# Mutating an antibody Fv against toluene monooxygenase

The target is toluene monooxygenase from Bacillales, possibly a single domain of it.

Target sequence: MSNPTEKTADQPVCHRDDVWEGDKVFVDVDGVSILLVNVNGTILAYQGWCPHQAQSLEDADLDGCRLTCTAHLWEFDLTDGKGINPKTSRLRQFPVQIDEDGNVYVRIPK

Starting heavy (HC) and light (LC) chains, each numbered sequentially: VH: EVQLVESGGDLVKPGGSLKLSCAASGFTFSSFYMSWVRQTPDKRLEWVATINLDGGSTYYPDSVKGRFTISRDNAKNTLYLQMSSLKSEDSAMYYCARDAEGVPRLMEYWGQGTLVTVSA VL: DIVMTQSPSSLTVTAGEKVTMSCTSSQSIYSETTEESILTWYQQKPGQPPKVLIYWTSFRNSGVPDRFTGSGSGTDFTLTISSVQAEDLAVYYCQNNLDFPFTFGGGTKLELK

Backbone model:
Amino acid sequence: MSNPTEKTADQPVCHRDDVWEGDKVFVDVDGVSILLVNVNGTILAYQGWCPHQAQSLEDADLDGCRLTCTAHLWEFDLTDGKGINPKTSRLRQFPVQIDEDGNVYVRIPK
Amino acid sequence: EVQLVESGGDLVKPGGSLKLSCAASGFTFSSFYMSWVRQTPDKRLEWVATINLDGGSTYYPDSVKGRFTISRDNAKNTLYLQMSSLKSEDSAMYYCARDAEGVPRLMEYWGQGTLVTVSA
Amino acid sequence: DIVMTQSPSSLTVTAGEKVTMSCTSSQSIYSETTEESILTWYQQKPGQPPKVLIYWTSFRNSGVPDRFTGSGSGTDFTLTISSVQAEDLAVYYCQNNLDFPFTFGGGTKLELK
Repeated sequence: MSNPTEKTADQPVCHRDDVWEGDKVFVDVDGVSILLVNVNGTILAYQGWCPHQAQSLEDADLDGCRLTCTAHLWEFDLTDGKGINPKTSRLRQFPVQIDEDGNVYVRIPK
Repeated sequence: EVQLVESGGDLVKPGGSLKLSCAASGFTFSSFYMSWVRQTPDKRLEWVATINLDGGSTYYPDSVKGRFTISRDNAKNTLYLQMSSLKSEDSAMYYCARDAEGVPRLMEYWGQGTLVTVSA
Repeated sequence: DIVMTQSPSSLTVTAGEKVTMSCTSSQSIYSETTEESILTWYQQKPGQPPKVLIYWTSFRNSGVPDRFTGSGSGTDFTLTISSVQAEDLAVYYCQNNLDFPFTFGGGTKLELK
């Protein structure tokens, strides 16, 4: 729109009722893999790949707020995206917008 | 429609106590962090308290820690602020706020506030 | 505590003018997980509670006109209104939203002739 670094994603990726607590939803937003989760009532969007060798997180193990990548068992705290193991890692977080009808949008900076 | 309606503001003397309430409707109350924010007569805003979904974690700035207690009753969709040892600097409009659904800790929805005046 | 400092404390302008106001944090509010500084701008019109305009420095909240632009990096942040409208009469606040305590700036009052 008026901010050149903001992605202008016009289409919803899902409905908020599709993202249950304890569940993950994997989507593509303009070529960016996104992992959606419901953490403590808030729908959060993270990068859909592990920072180690870009392994897809589509099949990652989710236990509460702990996400474990299947390839090398890197672990992340989904409340804030910070690595649990290794602690120097993180998942990039993207803003989520939810409209009056419950449609979920993910905003990707360019 | 998200609605937050604060009540219980009153005129109280220094050292007194007061309990504020915030009635919530139009959303699943138990799924959101809730906060109190106050606006003093000089129009400064100050965050006062935050509570997690089930009330197991509460957070306060040093200015009110030990004197104020945030709590919630999820069965009644109501947020509370118990204030004690009130001081003149606690005089303010007290707002109830709910976090945004998709941006953590963003206080997106606010009530209209309830006025607390602490005066001898 | 992170101190948020806003300037100027007030502005008086004519409708249609460009307005810029400043917010400075006493230390970085950058989040590596978002790759953004966690700064919120609020608009508060007379007799109303604050309303979120912009979050994470530059993301416009739903329903906010595109004449409002947030920018900045490090500790220095700017809210710009490209062409001020009559309905923009308000006090504008910035807030550190990175971590507790969530401290606010002192506000910039926008007045129109």

All structures and binding effects described here are inferred by computation, and none has been measured.

## Round 1: LC Y55H

LC Y55, a framework residue, packs against target P95 and hydrogen bonds to target R107. Replacing it with histidine is expected to reduce affinity. The variant has no reliable binding pose, so its contacts are unknown, but the shorter side chain may be unable to serve both partners as tyrosine does.

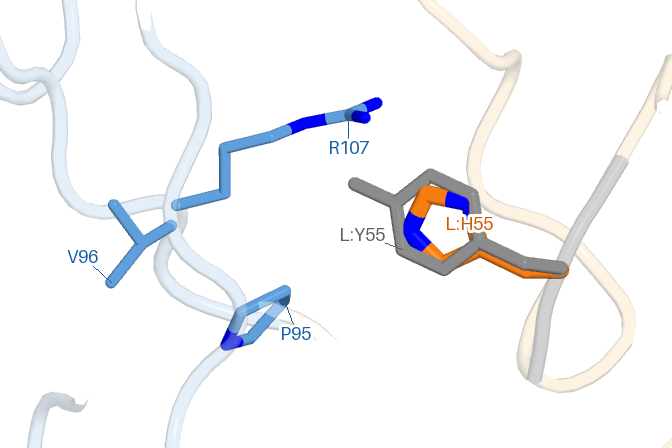
LC Y55H near target P95, V96 and R107, with the old side chain in gray, the new one in orange and target residues in blue. Only one of the repeated predictions is pictured each time, with dashes for its possible hydrogen bonds; only those that persist from model to model count as bonds in the text.

## Round 2: HC S30N + F32L

Neither S30 nor F32, both in CDR-H1, makes steady contact with the target. With the two mutations, predicted binding is stronger, and this variant becomes the parent sequence.

HC N30 still has no steady contact, and HC L32 only grazes target T42. Between them, however, HC S31 now packs against target G41 and makes a backbone hydrogen bond to T42. HC P104 also gains target Q93, while LC T33 loses target D80 and G81. The loop may settle closer to the target, though neither mutation can be credited alone.

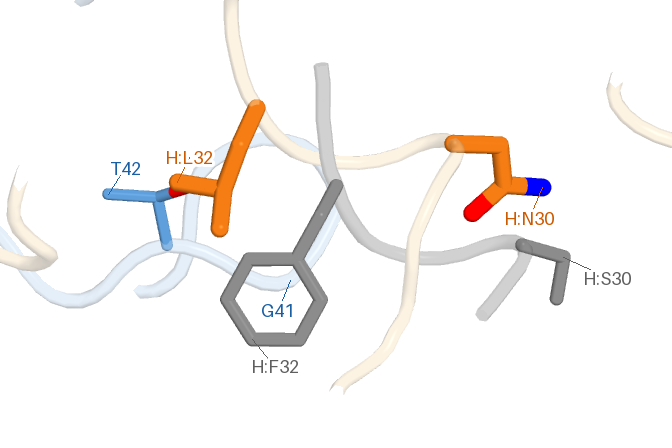
HC S30N + F32L, with target G41 and T42.

## Round 3: HC G102R + LC T33Y

HC G102 in CDR-H3 shares a backbone-to-backbone hydrogen bond with target V96, and LC T33 in CDR-L1 does the same with target Q93. Predicted affinity is much lower for the double mutant, and no dependable pose emerges. Backbone pairing requires a close approach, which either bulky side chain could obstruct.

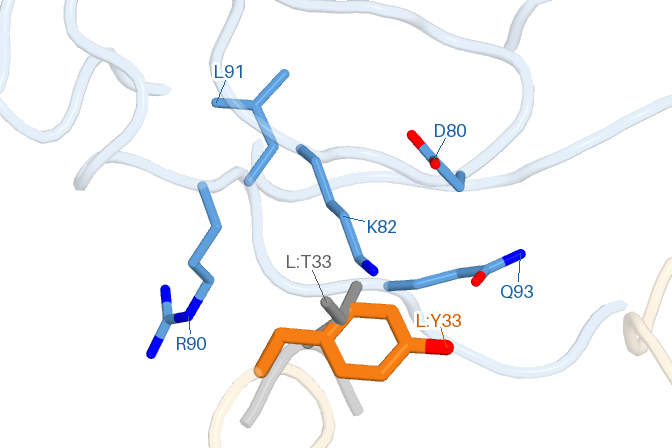
LC T33Y, laid onto the parent's pose, with target D80, K82, R90, L91 and Q93.

## Round 4: HC G102K + P104A

Both mutations fall in CDR-H3, where G102 bonds to the backbone of target V96 and P104 packs against target L44 and Q93. Together they are expected to reduce affinity sharply. The variant cannot be placed on the target with confidence. As in round 3, a long, positive side chain may not fit in place of glycine, but losing proline's rigidity and packing could also matter.

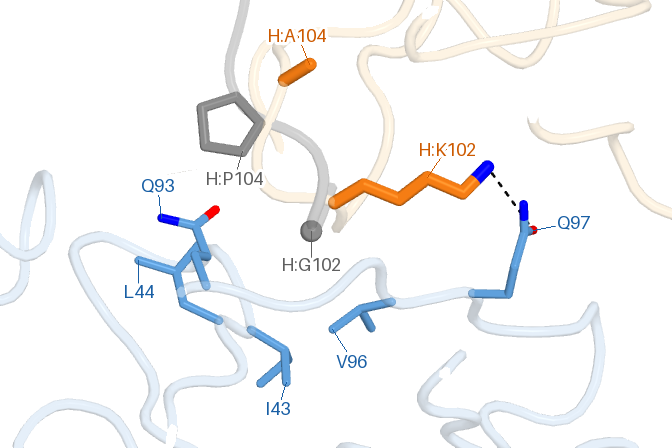
HC G102K + P104A, with target I43, L44, Q93, V96 and Q97.

## Round 5: LC P101R

LC P101 lies in CDR-L3 and has no consistent contact with the target. Arginine here is expected to enhance affinity, so it joins the parent sequence. The new residue makes no steady contact either, which leaves the gain unexplained by the interface.

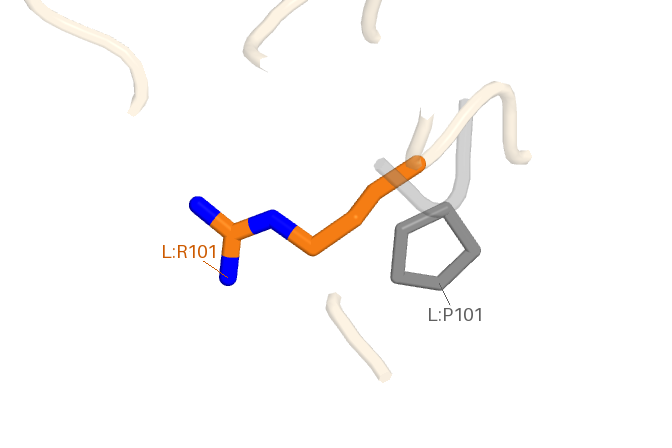
LC P101R, with no target residue near enough to be drawn.

## Round 6: LC Y55K + R60M

LC Y55 rests on target P95 and hydrogen bonds to target R107, which also has a backbone hydrogen bond with LC R60 in CDR-L2. Predicted binding is far weaker once both are replaced, and the pose is uncertain. Lysine removes the aromatic ring and brings a positive charge near R107, a plausible cost that cannot be separated from any effect of R60M.

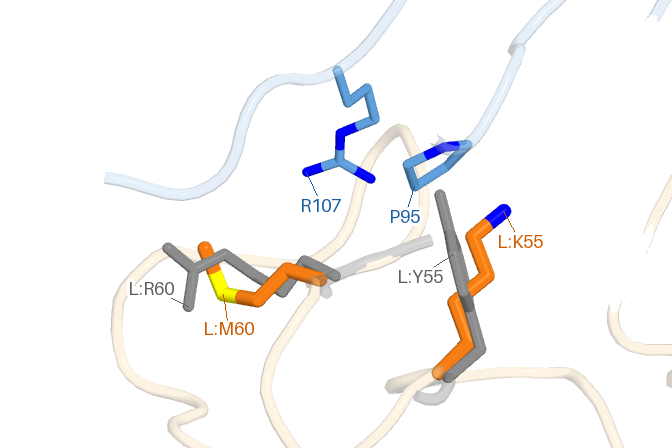
LC Y55K + R60M, laid onto the parent's pose, with target P95 and R107.

## Round 7: LC E36W + F59Q

LC E36 in CDR-L1 just brushes target P109, whereas LC F59 in CDR-L2 packs against target P95, R107 and P109. This pair gives much lower predicted affinity and no trustworthy pose. Polar glutamine is probably a poor substitute for a phenyl ring between prolines, although the bulk of the new tryptophan may contribute.

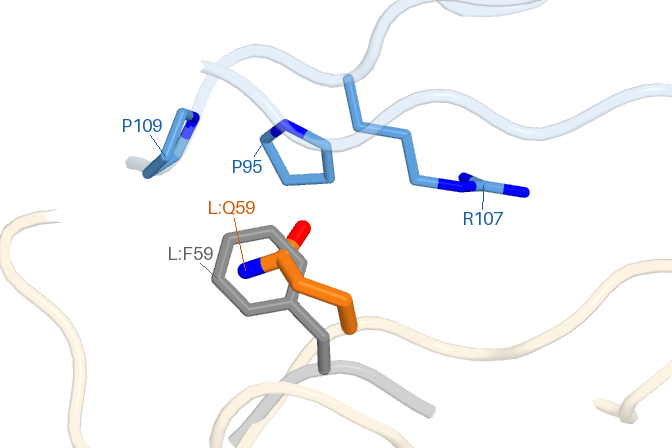
LC F59Q, with target P95, R107 and P109.

## Round 8: LC T33I + E35W

In the current parent sequence, LC T33 packs against target G81 and pairs with the backbone of target Q93. Nearby in CDR-L1, E35 forms salt bridges with target R90 and R92 and packs against R92. Predicted affinity is higher with both mutations, and they are carried forward.

LC I33 keeps the contacts of threonine and adds packing against R90. LC W35 gives up the salt bridges but still lies against R92, while LC E32 trades its backbone hydrogen bond to R90 for a salt bridge. Arginine offers a hydrocarbon stem and a flat tip as well as a charge, so nonpolar packing plus a new charge partner may outweigh what is lost. The share due to each mutation is unknown.

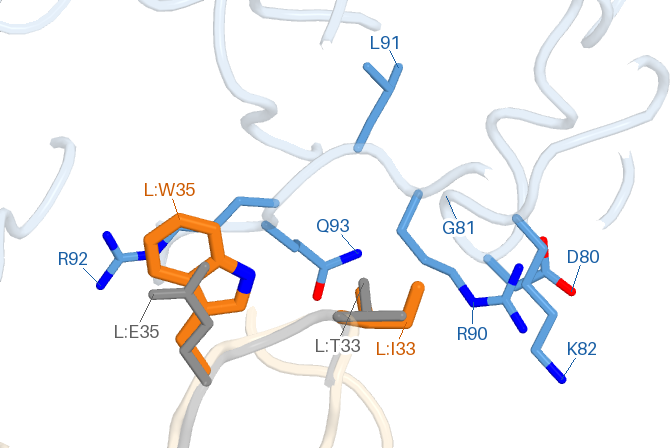
LC T33I + E35W, with target D80, G81, K82, R90, L91, R92 and Q93.

## Round 9: HC L53Y + LC Y55P

HC L53 in CDR-H2 makes only glancing contact with target N40, while LC Y55 engages target P95 and R107. The combination is expected to reduce affinity greatly and yields no credible pose. Like histidine and lysine, proline cannot reproduce tyrosine's ring and hydroxyl, and it may also distort the backbone. The role of L53Y is unresolved.

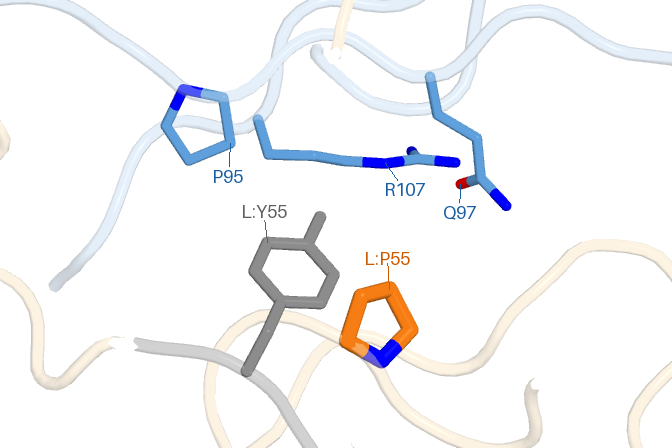
LC Y55P, with target P95, Q97 and R107.

## Round 10: LC W56Y

LC W56 in CDR-L2 lies across target Q93, F94 and P95. Although tyrosine is also aromatic, predicted binding is much weaker. LC Y56 retains only P95, and the salt bridge from LC E32 to target R90 disappears. A single ring seems too small to cover this stretch.

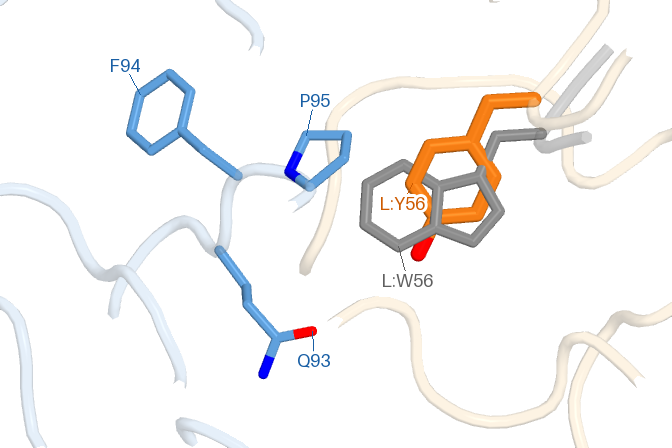
LC W56Y, with target Q93, F94 and P95.

## Round 11: HC L53Y + LC W56R

Here the residues replaced are HC L53, at the fringe of target N40, and LC W56, which covers target Q93 through P95. Predicted affinity is far lower, with no well-defined pose. Losing the broad indole ring could be enough to explain this, given round 10, so L53Y again cannot be judged separately.

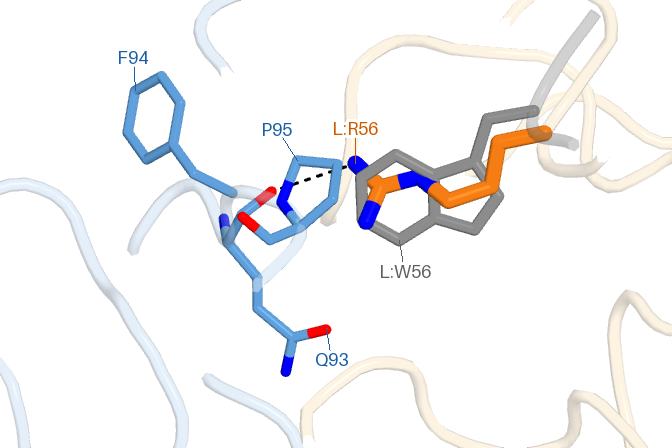
LC W56R, with target Q93, F94 and P95.

## Round 12: HC S31N + P104T

HC S31 packs against target G41 and has a backbone hydrogen bond with target T42, and HC P104 sits against target L44 and Q93. Changing both results in weaker predicted binding.

HC N31 keeps G41 but loses the hydrogen bond, and HC T104 hardly reaches its partners. HC V103 also slips off target P95, though LC I33 picks up target D80. Both heavy-chain loops appear to fit less snugly, and either mutation could be responsible for the decline.

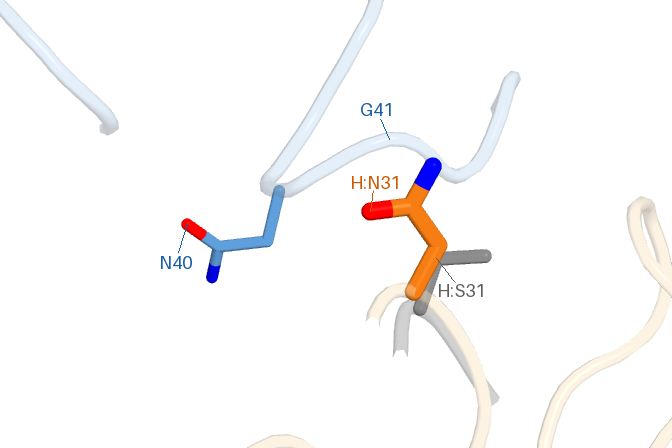
HC S31N, with target N40 and G41.

## Round 13: HC P104I + LC I33G

HC P104 contacts target L44 and Q93, while LC I33 packs against target G81 and R90 and pairs with the Q93 backbone. These mutations are expected to reduce affinity substantially.

HC I104 preserves proline's contacts. LC G33 keeps the backbone bond but loses its packing, and LC E32 loses its salt bridge to R90. This points toward the missing side chain at LC 33, although isoleucine may also fail to hold CDR-H3 in shape as proline does.

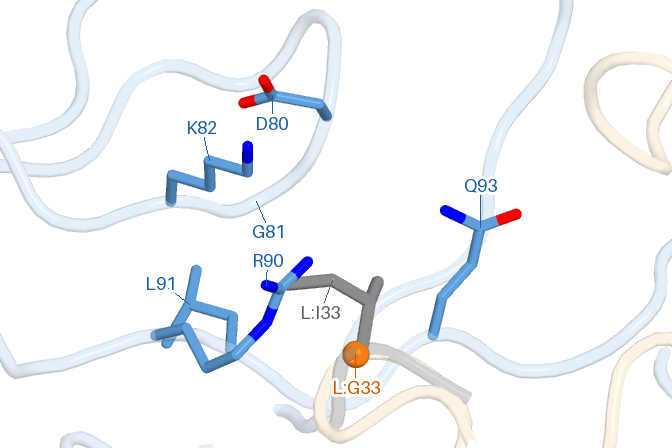
LC I33G, with target D80, G81, K82, R90, L91 and Q93.

## Round 14: LC W56M

Methionine replaces LC W56, the tryptophan spanning target Q93, F94 and P95. The result is much lower predicted affinity. Like tyrosine, LC M56 reaches only P95, and this time no contacts are lost elsewhere. Being hydrophobic appears insufficient without the breadth of the indole.

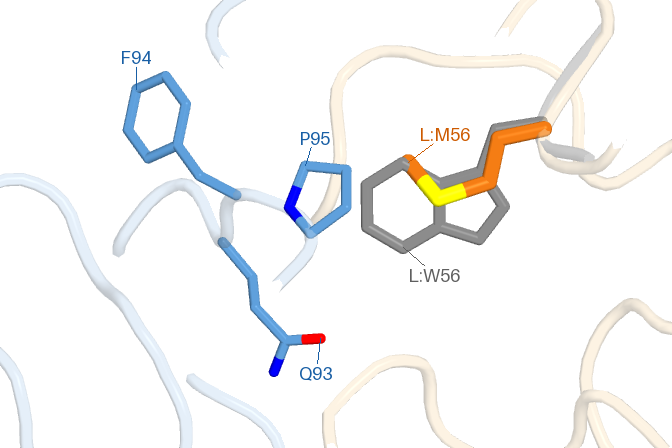
LC W56M, with target Q93, F94 and P95.

## Round 15: HC V103I

HC V103 in CDR-H3 packs against target P95. With isoleucine, predicted affinity is essentially unchanged, and the parent sequence keeps valine. HC I103 still contacts P95, suggesting room for a slightly larger branched residue. Target Q97 gains packing from LC Y55 and a hydrogen bond from LC N61, without evident benefit.

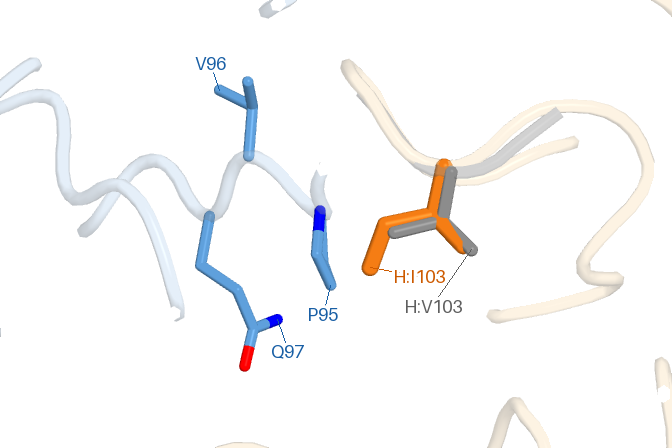
HC V103I, with target P95, V96 and Q97.

## The final design

The best design is the one from round 8, carrying HC S30N + F32L and LC T33I + E35W + P101R. Its predicted binding is far stronger than that of the starting antibody, and its modelled interface is moderately confident.

Final sequence: VH: EVQLVESGGDLVKPGGSLKLSCAASGFTFNSLYMSWVRQTPDKRLEWVATINLDGGSTYYPDSVKGRFTISRDNAKNTLYLQMSSLKSEDSAMYYCARDAEGVPRLMEYWGQGTLVTVSA VL: DIVMTQSPSSLTVTAGEKVTMSCTSSQSIYSEITWESILTWYQQKPGQPPKVLIYWTSFRNSGVPDRFTGSGSGTDFTLTISSVQAEDLAVYYCQNNLDFRFTFGGGTKLELK

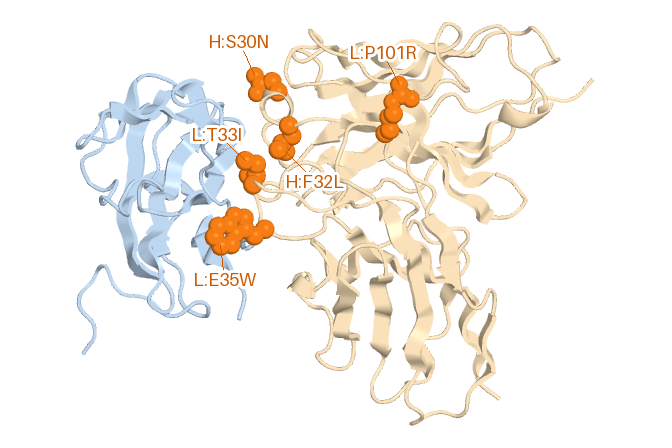
The whole final complex, with the target in pale blue, the binder in pale orange and the side chains that differ from the start as orange spheres.

## What this target wants from a binder

The predictions favor broad aromatic coverage around target P95. Tryptophan at LC 56 has the clearest support, since even tyrosine or methionine loses Q93 and F94. Tyrosine is preferred to histidine at LC 55, where it also hydrogen bonds to target R107. Phenylalanine at LC 59 looks worth keeping, though it was never changed alone.

Around target R90 and R92, the favored arrangement combines packing with charge: isoleucine at LC 33, tryptophan at LC 35 and glutamate at LC 32.

In the heavy chain, the models favor keeping glycine at 102 for backbone pairing with target V96, proline at 104 against target L44 and Q93, and serine at 31 beside target G41 and T42. These preferences all come from paired mutations. Valine or isoleucine suits HC 103, and HC E101, never mutated, supplies a salt bridge to target R16.

The predictions argue against shrinking or removing the light-chain aromatics and, less firmly, against long, positive residues at HC 102 or either glycine or tyrosine at LC 33. They also reward some changes at positions with little or no direct contact, such as HC S30N + F32L and LC P101R.